# A nanobody at the tip of a DUF6855 protein

The most distinctive residue of this site was the methionine that begins the target's chain. The target was a DUF6855 domain-containing protein, possibly just one domain of it, from an unclassified Phycicoccus, and the binder was a nanobody. All the structures and outcomes here came from computation, and none from experiment.

Target sequence: MGAGTKDDPWTLRTPPGSGDYTMYRDDDTDPPQLVCQVGSTRLTYDARVIDDLHAWLREQGDWVPLGSADEQKPAKDGTVEAWARSEGNPLGGWYGLRKGYRGRVGMYLPPLLEELGLAEVEHQPRNNRMRAI

Starting nanobody: QVQLQESGGGLVQAGGSLRLSCAASGNISSPNVMGWYRQAPGKEREFVASITVVGRTKYADSVKGRFTISRDNAKNTVYLQMNSLKPEDTAVYYCAVRVVPGGSINNLRFYWGQGTQVTVSS

Predicted starting complex, target first:
Amino acid sequence: MGAGTKDDPWTLRTPPGSGDYTMYRDDDTDPPQLVCQVGSTRLTYDARVIDDLHAWLREQGDWVPLGSADEQKPAKDGTVEAWARSEGNPLGGWYGLRKGYRGRVGMYLPPLLEELGLAEVEHQPRNNRMRAI
Amino acid sequence: QVQLQESGGGLVQAGGSLRLSCAASGNISSPNVMGWYRQAPGKEREFVASITVVGRTKYADSVKGRFTISRDNAKNTVYLQMNSLKPEDTAVYYCAVRVVPGGSINNLRFYWGQGTQVTVSS
């Protein structure tokens, strides 16, 4: 159950269970950032993504597909990934990320919300979904 | 404020079993995860197991297949069934609850029990 700090990060697995990664909240920035480490790749999100995704999932009221598209392919409509790229999200597009730092929100945020007790996540090889608790 | 009351620790022979319990009281209606940590003398505290409100579990590799975590949501109580105990399992076991008040990560808090000693003799 890590504290989500640099010294005690959240230790996570991707929804299929095929990859390990860590996340921590960096409060030394304004606004705070969510730092994600996947092997040698570092991704940085606006930390508000955690609460914004949780709130959006609560509005959906049912299971939502995660989406499997990488950053170079269109996200399928109605997925977490599509929401994260949508101009209609609270940050107005590709959720706080810039070119070269785009992570797959539908891959890396769901296991964090599950770890925090905010959401349920499916753990199948493909076509996973999530919902708010 | 959350208060944690632990029970079930003690002295047991290698190969034996113990069941730890931890009842949480106070303001835990928010999203939460309950779990267990342990700390042996001269070592850092380490994660043992956790369980969400919907029953999703995690285990440290060192205890998989021997320990089982469960919770009773109506009683806000978490349990750790420890089977096939080894001398290496000797530690103070701490109950932990992590809450996310109002569902906001900005308000995340940990609460800890005082710990219960588990001693496994060879």

Numbering ran sequentially along each chain, rather than by an antibody scheme. In the starting model, the nanobody's V33, Y37, S50, R98 and F110 surrounded the target's M1. Nearby, its K58 and R98 formed salt bridges with target E115, while P31 and V100 rested on target L118. At each step, a script made a pair of edits to the running best.

## 1. G103R+S104G

With G103R+S104G, predicted affinity decreased sharply, so the starting design stayed. In the binder's CDR3 loop, S104 had hydrogen-bonded to target D51, which glycine's lack of a side chain ruled out. The new arginine only grazed D51, forming no salt bridge to compensate.

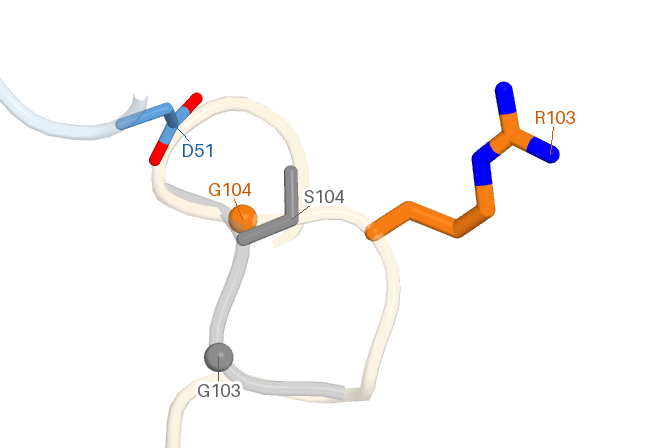
G103R+S104G near target D51, with the old binder laid onto the new pose, old side chains gray, new ones orange and target residues blue. Each close-up shows one of several predicted models, with close polar atoms joined by dashes; some don't hold up in repeat predictions, and the text doesn't count them.

## 2. G103S+F110Y

G103S+F110Y decreased predicted affinity and was dropped. Serine, like the glycine before it, merely skimmed the target. Further along CDR3, F110 had packed against target M1 and A3; tyrosine gained a hydrogen bond to the M1 backbone but lost A3. Either edit could have been responsible.

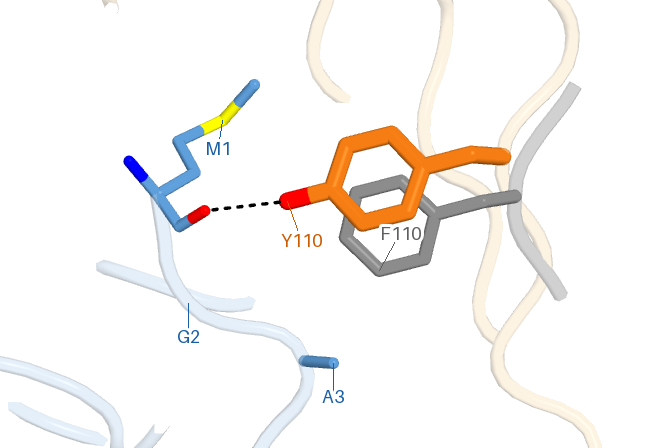
F110Y beside target M1, G2 and A3.

## 3. P31Y+L108M

Predicted affinity increased with P31Y+L108M, and this became the running best. In CDR1, proline had reached only target L118, whereas tyrosine's broad ring also lay against H54. In CDR3, flexible methionine settled on target W10, which leucine had only brushed. Both edits plausibly buried more surface, though their shares were unknown.

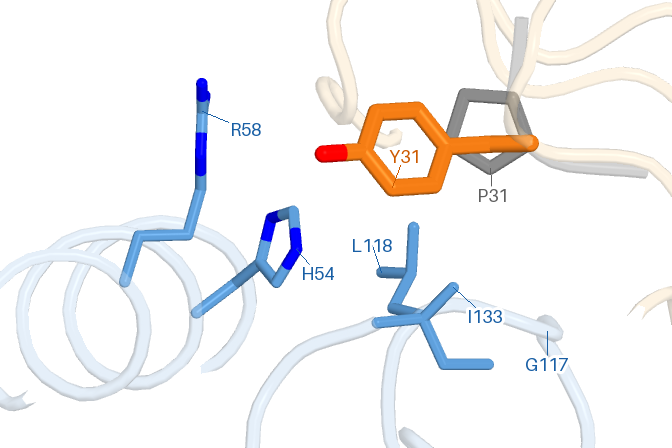
P31Y with target H54, R58, G117, L118 and I133.

## 4. Y31E+S50W

Y31E+S50W brought a decrease in predicted affinity and was not kept. Glutamate formed a salt bridge with target R58 but gave up H54. In CDR2, tryptophan kept serine's contact with target M1 and added packing and a hydrogen bond to E115. Perhaps these exposed polar bonds were worth less than the lost ring.

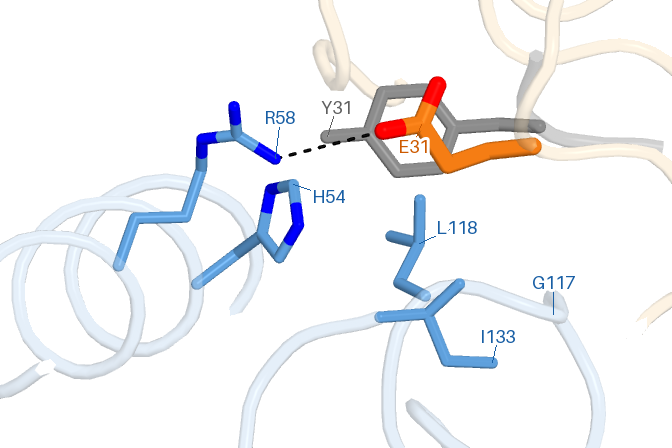
Y31E with target H54, R58, G117, L118 and I133.

## 5. Y31L+F110I

After Y31L+F110I, predicted affinity decreased, leaving the running best in place. Leucine lay on target I133 instead of H54 and L118. Isoleucine only skimmed target G2 and A3, where phenylalanine had covered M1 and A3. Hydrophobicity alone apparently could not replace the shape of these rings.

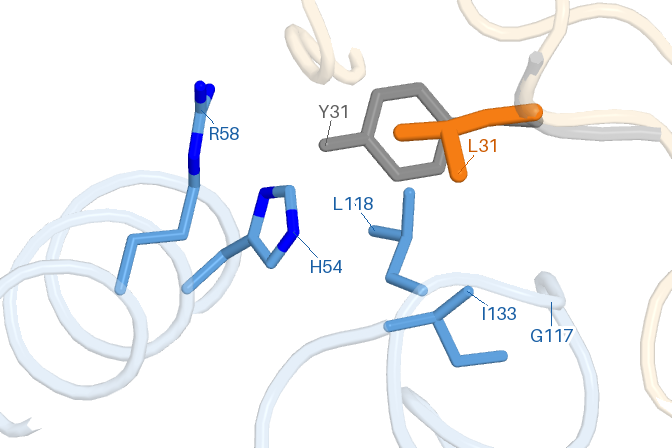
Y31L with target H54, R58, G117, L118 and I133.

## 6. A96W+G103M

A96W+G103M caused a large decrease in predicted affinity and was discarded. At the base of CDR3, alanine had just reached target M1, while tryptophan made no lasting contact. Methionine packed on target H54, but binder Y31 lost H54 and L118, and binder V33 shifted from M1 to L116. The added bulk probably displaced CDR1.

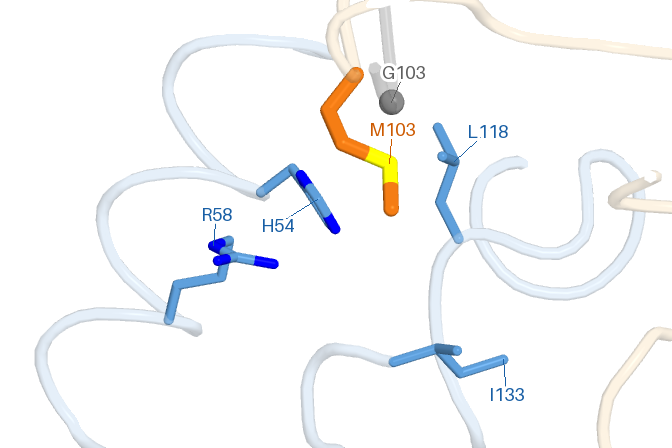
G103M with target H54, R58, L118 and I133.

## 7. R56Y+N106D

R56Y+N106D increased predicted affinity, and both edits joined Y31 and M108 in the running best. In CDR2, tyrosine kept arginine's packing on target E114 and H123, though it surrendered a salt bridge and a hydrogen bond to them. In CDR3, aspartate turned asparagine's hydrogen bond with target R25 into a salt bridge, a plausible but unisolated source of the gain. Binder M108 also reached target A3, while binder K64 came near the like-charged target R13.

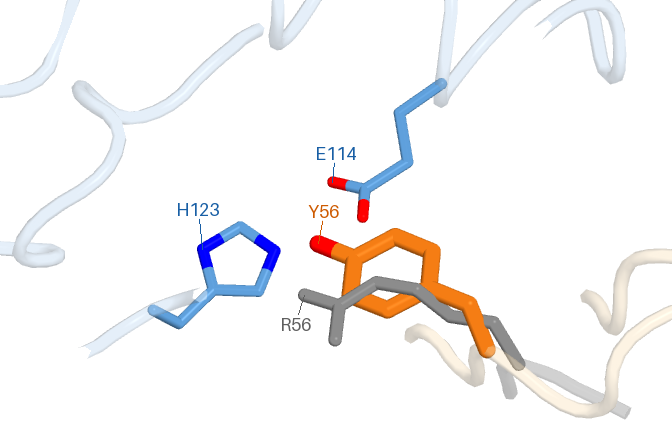
R56Y beside target E114 and H123.

## 8. Y31H+V33T

Predicted affinity decreased with Y31H+V33T, so neither CDR1 edit was kept. Histidine held tyrosine's contacts with target H54 and L118 and added I133. Threonine stayed on target M1 and hydrogen-bonded to the E115 backbone. Binder M108 lost target A3, but the contacts offered no clear explanation.

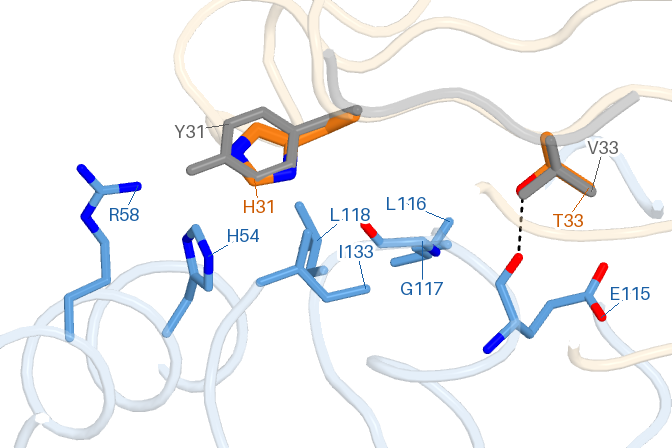
Y31H+V33T with target H54, R58, E115, L116, G117, L118 and I133.

## 9. V33T+V100I

V33T+V100I left predicted affinity essentially unchanged, and the running best stood. Threonine packed on target M1 as valine had. In CDR3, the longer isoleucine added target L116 to L118, but binder R98 lost its hydrogen bond to target G2 and its packing on E115. Gains and losses may have cancelled.

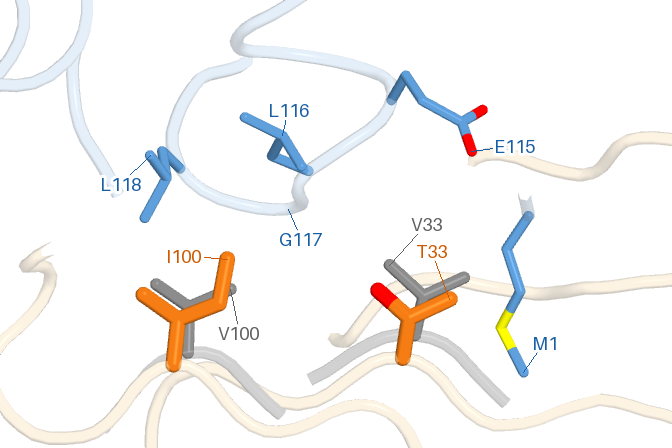
V33T+V100I with target M1, E115, L116, G117 and L118.

## 10. V53T+S104L

Predicted affinity held about level with V53T+S104L, which was not adopted. In CDR2, threonine grazed target I133, where valine had no steady contact. Leucine packed on target D51, which serine by now only brushed. Both positions seemed peripheral enough to tolerate these changes.

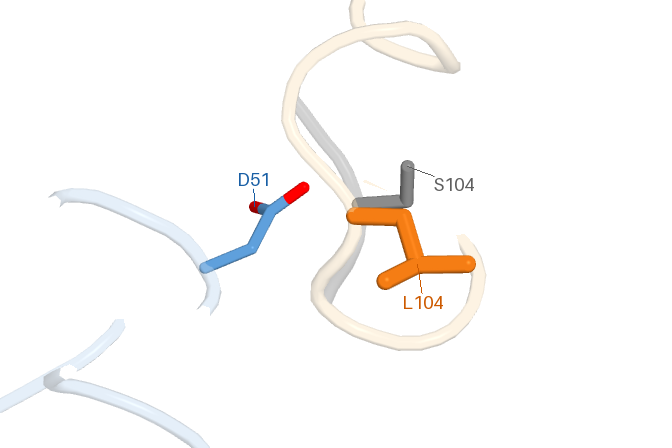
S104L beside target D51.

## 11. Y31D+D106V

Y31D+D106V decreased predicted affinity steeply and was set aside. The short aspartate kept target L118 but lost H54, while uncharged valine could not preserve the salt bridge with target R25. Removing a ring and a charge pair together probably weakened two separate parts of the interface.

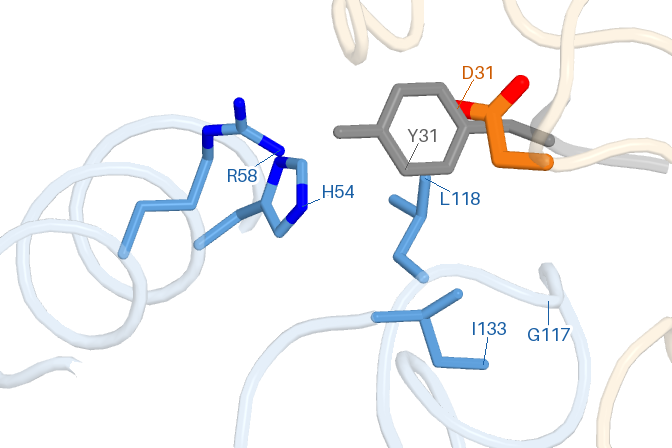
Y31D with target H54, R58, G117, L118 and I133.

## 12. V100I+I105N

A large decrease in predicted affinity followed V100I+I105N, so the running best remained. Isoleucine at 100 again added target L116. In the same loop, asparagine kept the backbone hydrogen bond to target D51 but traded I105's packing on W10 and L116 for I50. Binder R98 also lost its salt bridge with target E115. Since V100I had been tolerated in step 9, the likelier cause was the polar asparagine in a hydrophobic patch.

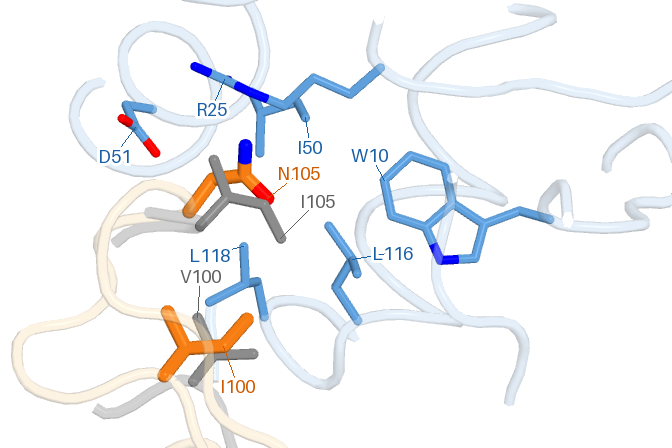
I105N+V100I with target W10, R25, I50, D51, L116 and L118.

## 13. R98H+F110K

With R98H+F110K, predicted affinity decreased greatly, and the pair was dropped. From CDR3, R98 had packed on target M1, E115 and L116, hydrogen-bonded to the G2 and E115 backbones, and formed a salt bridge with E115. Histidine, shorter and mostly neutral, retained only M1. Lysine scarcely reached M1, so the enclosure around the target's chain tip probably suffered from both sides.

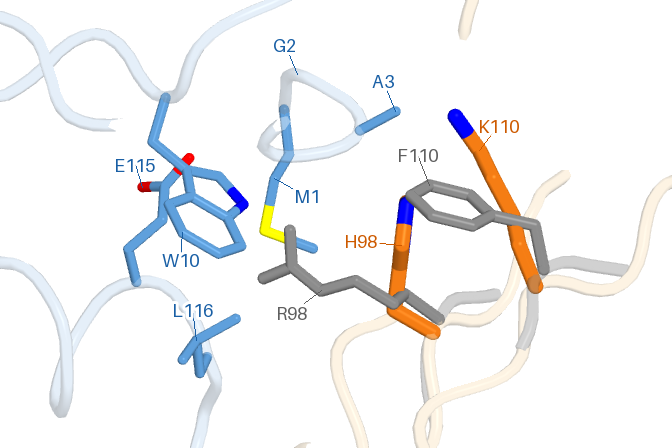
R98H+F110K with target M1, G2, A3, W10, E115 and L116.

## 14. Y56R+D106L

Y56R+D106L decreased predicted affinity and was not carried forward. Arginine restored the salt bridge with target E114 but lost H123. Leucine abandoned target R25 for P32, and binder Y37 lost its hydrogen bond to the target's M1 backbone. The result fitted the idea that pairing with R25 mattered more than pairing with E114.

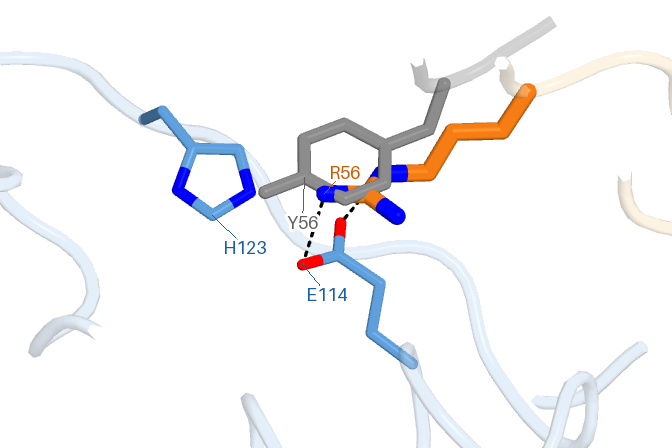
Y56R beside target E114 and H123.

## 15. V33W+R98D

Predicted affinity decreased drastically with V33W+R98D, which was discarded. The variant could not be placed reliably on the target, so its contacts were unknown. Tryptophan may have crowded target M1, where valine had fitted, and aspartate would have put a negative charge where arginine had paired with target E115.

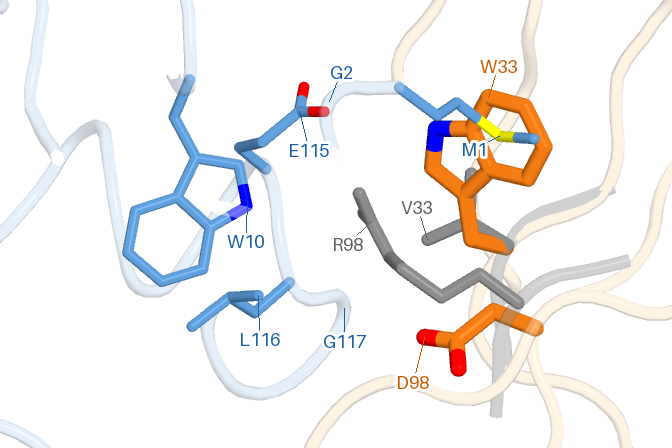
R98D+V33W laid onto the earlier design's pose, with target M1, G2, W10, E115, L116 and G117.

## 16. Y31H+S104R

Y31H+S104R made no appreciable difference to predicted affinity, and the running best stayed. Histidine again covered target H54, L118 and I133, while arginine, like serine, only brushed target D51. Another ring could apparently serve at 31, although step 8 suggested that this depended on the accompanying edit.

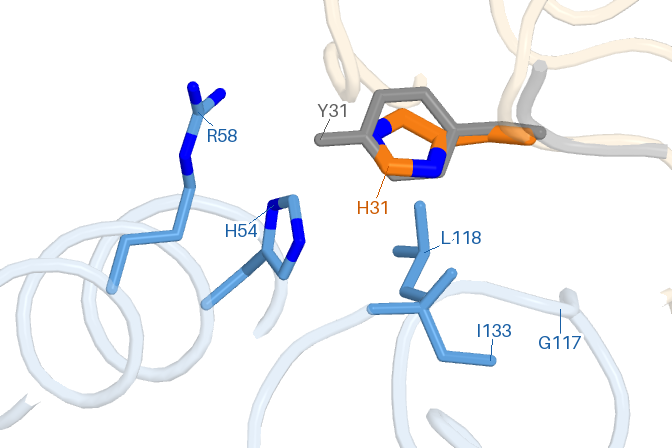
Y31H with target H54, R58, G117, L118 and I133.

## What this target wanted from a binder

The best design overall came from step 7 and carried P31Y+R56Y+N106D+L108M. Its predicted affinity was far above that of the start, and its interface was modelled with confidence.

Final nanobody: QVQLQESGGGLVQAGGSLRLSCAASGNISSYNVMGWYRQAPGKEREFVASITVVGYTKYADSVKGRFTISRDNAKNTVYLQMNSLKPEDTAVYYCAVRVVPGGSIDNMRFYWGQGTQVTVSS

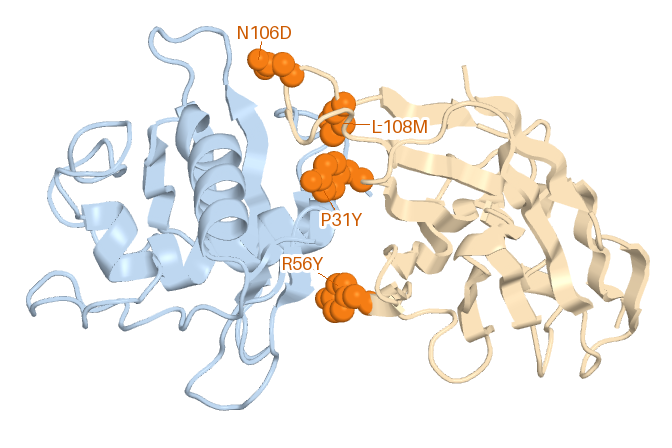
The final complex, with the target pale blue, the binder pale orange and side chains that differ from the start as orange spheres.

Because edits always came in pairs, preferences at single positions remained inferences. The predictions favored enclosing target M1 with the binder's V33, Y37, S50 and F110, alongside the long, positive R98, which tied the target's chain tip to E115. Binder K58, never varied, also paired with E115.

Around that core, they favored a ring at binder position 31 against target H54 and L118, and hydrophobic side chains at 100, 105 and 108 over target L118, L116 and W10. They also favored aspartate at 106 facing target R25, with tyrosine at 56 on target E114 and H123. Binder position 104 tolerated both leucine and arginine.

The predictions disfavored designs that replaced the binder's R98, F110 or G103, put an acid at 31, made 105 polar, removed the charge at 106, or placed tryptophan at 33, 50 or 96. Extra contacts did not reliably help, and the favored designs kept the packing around the target's M1 intact.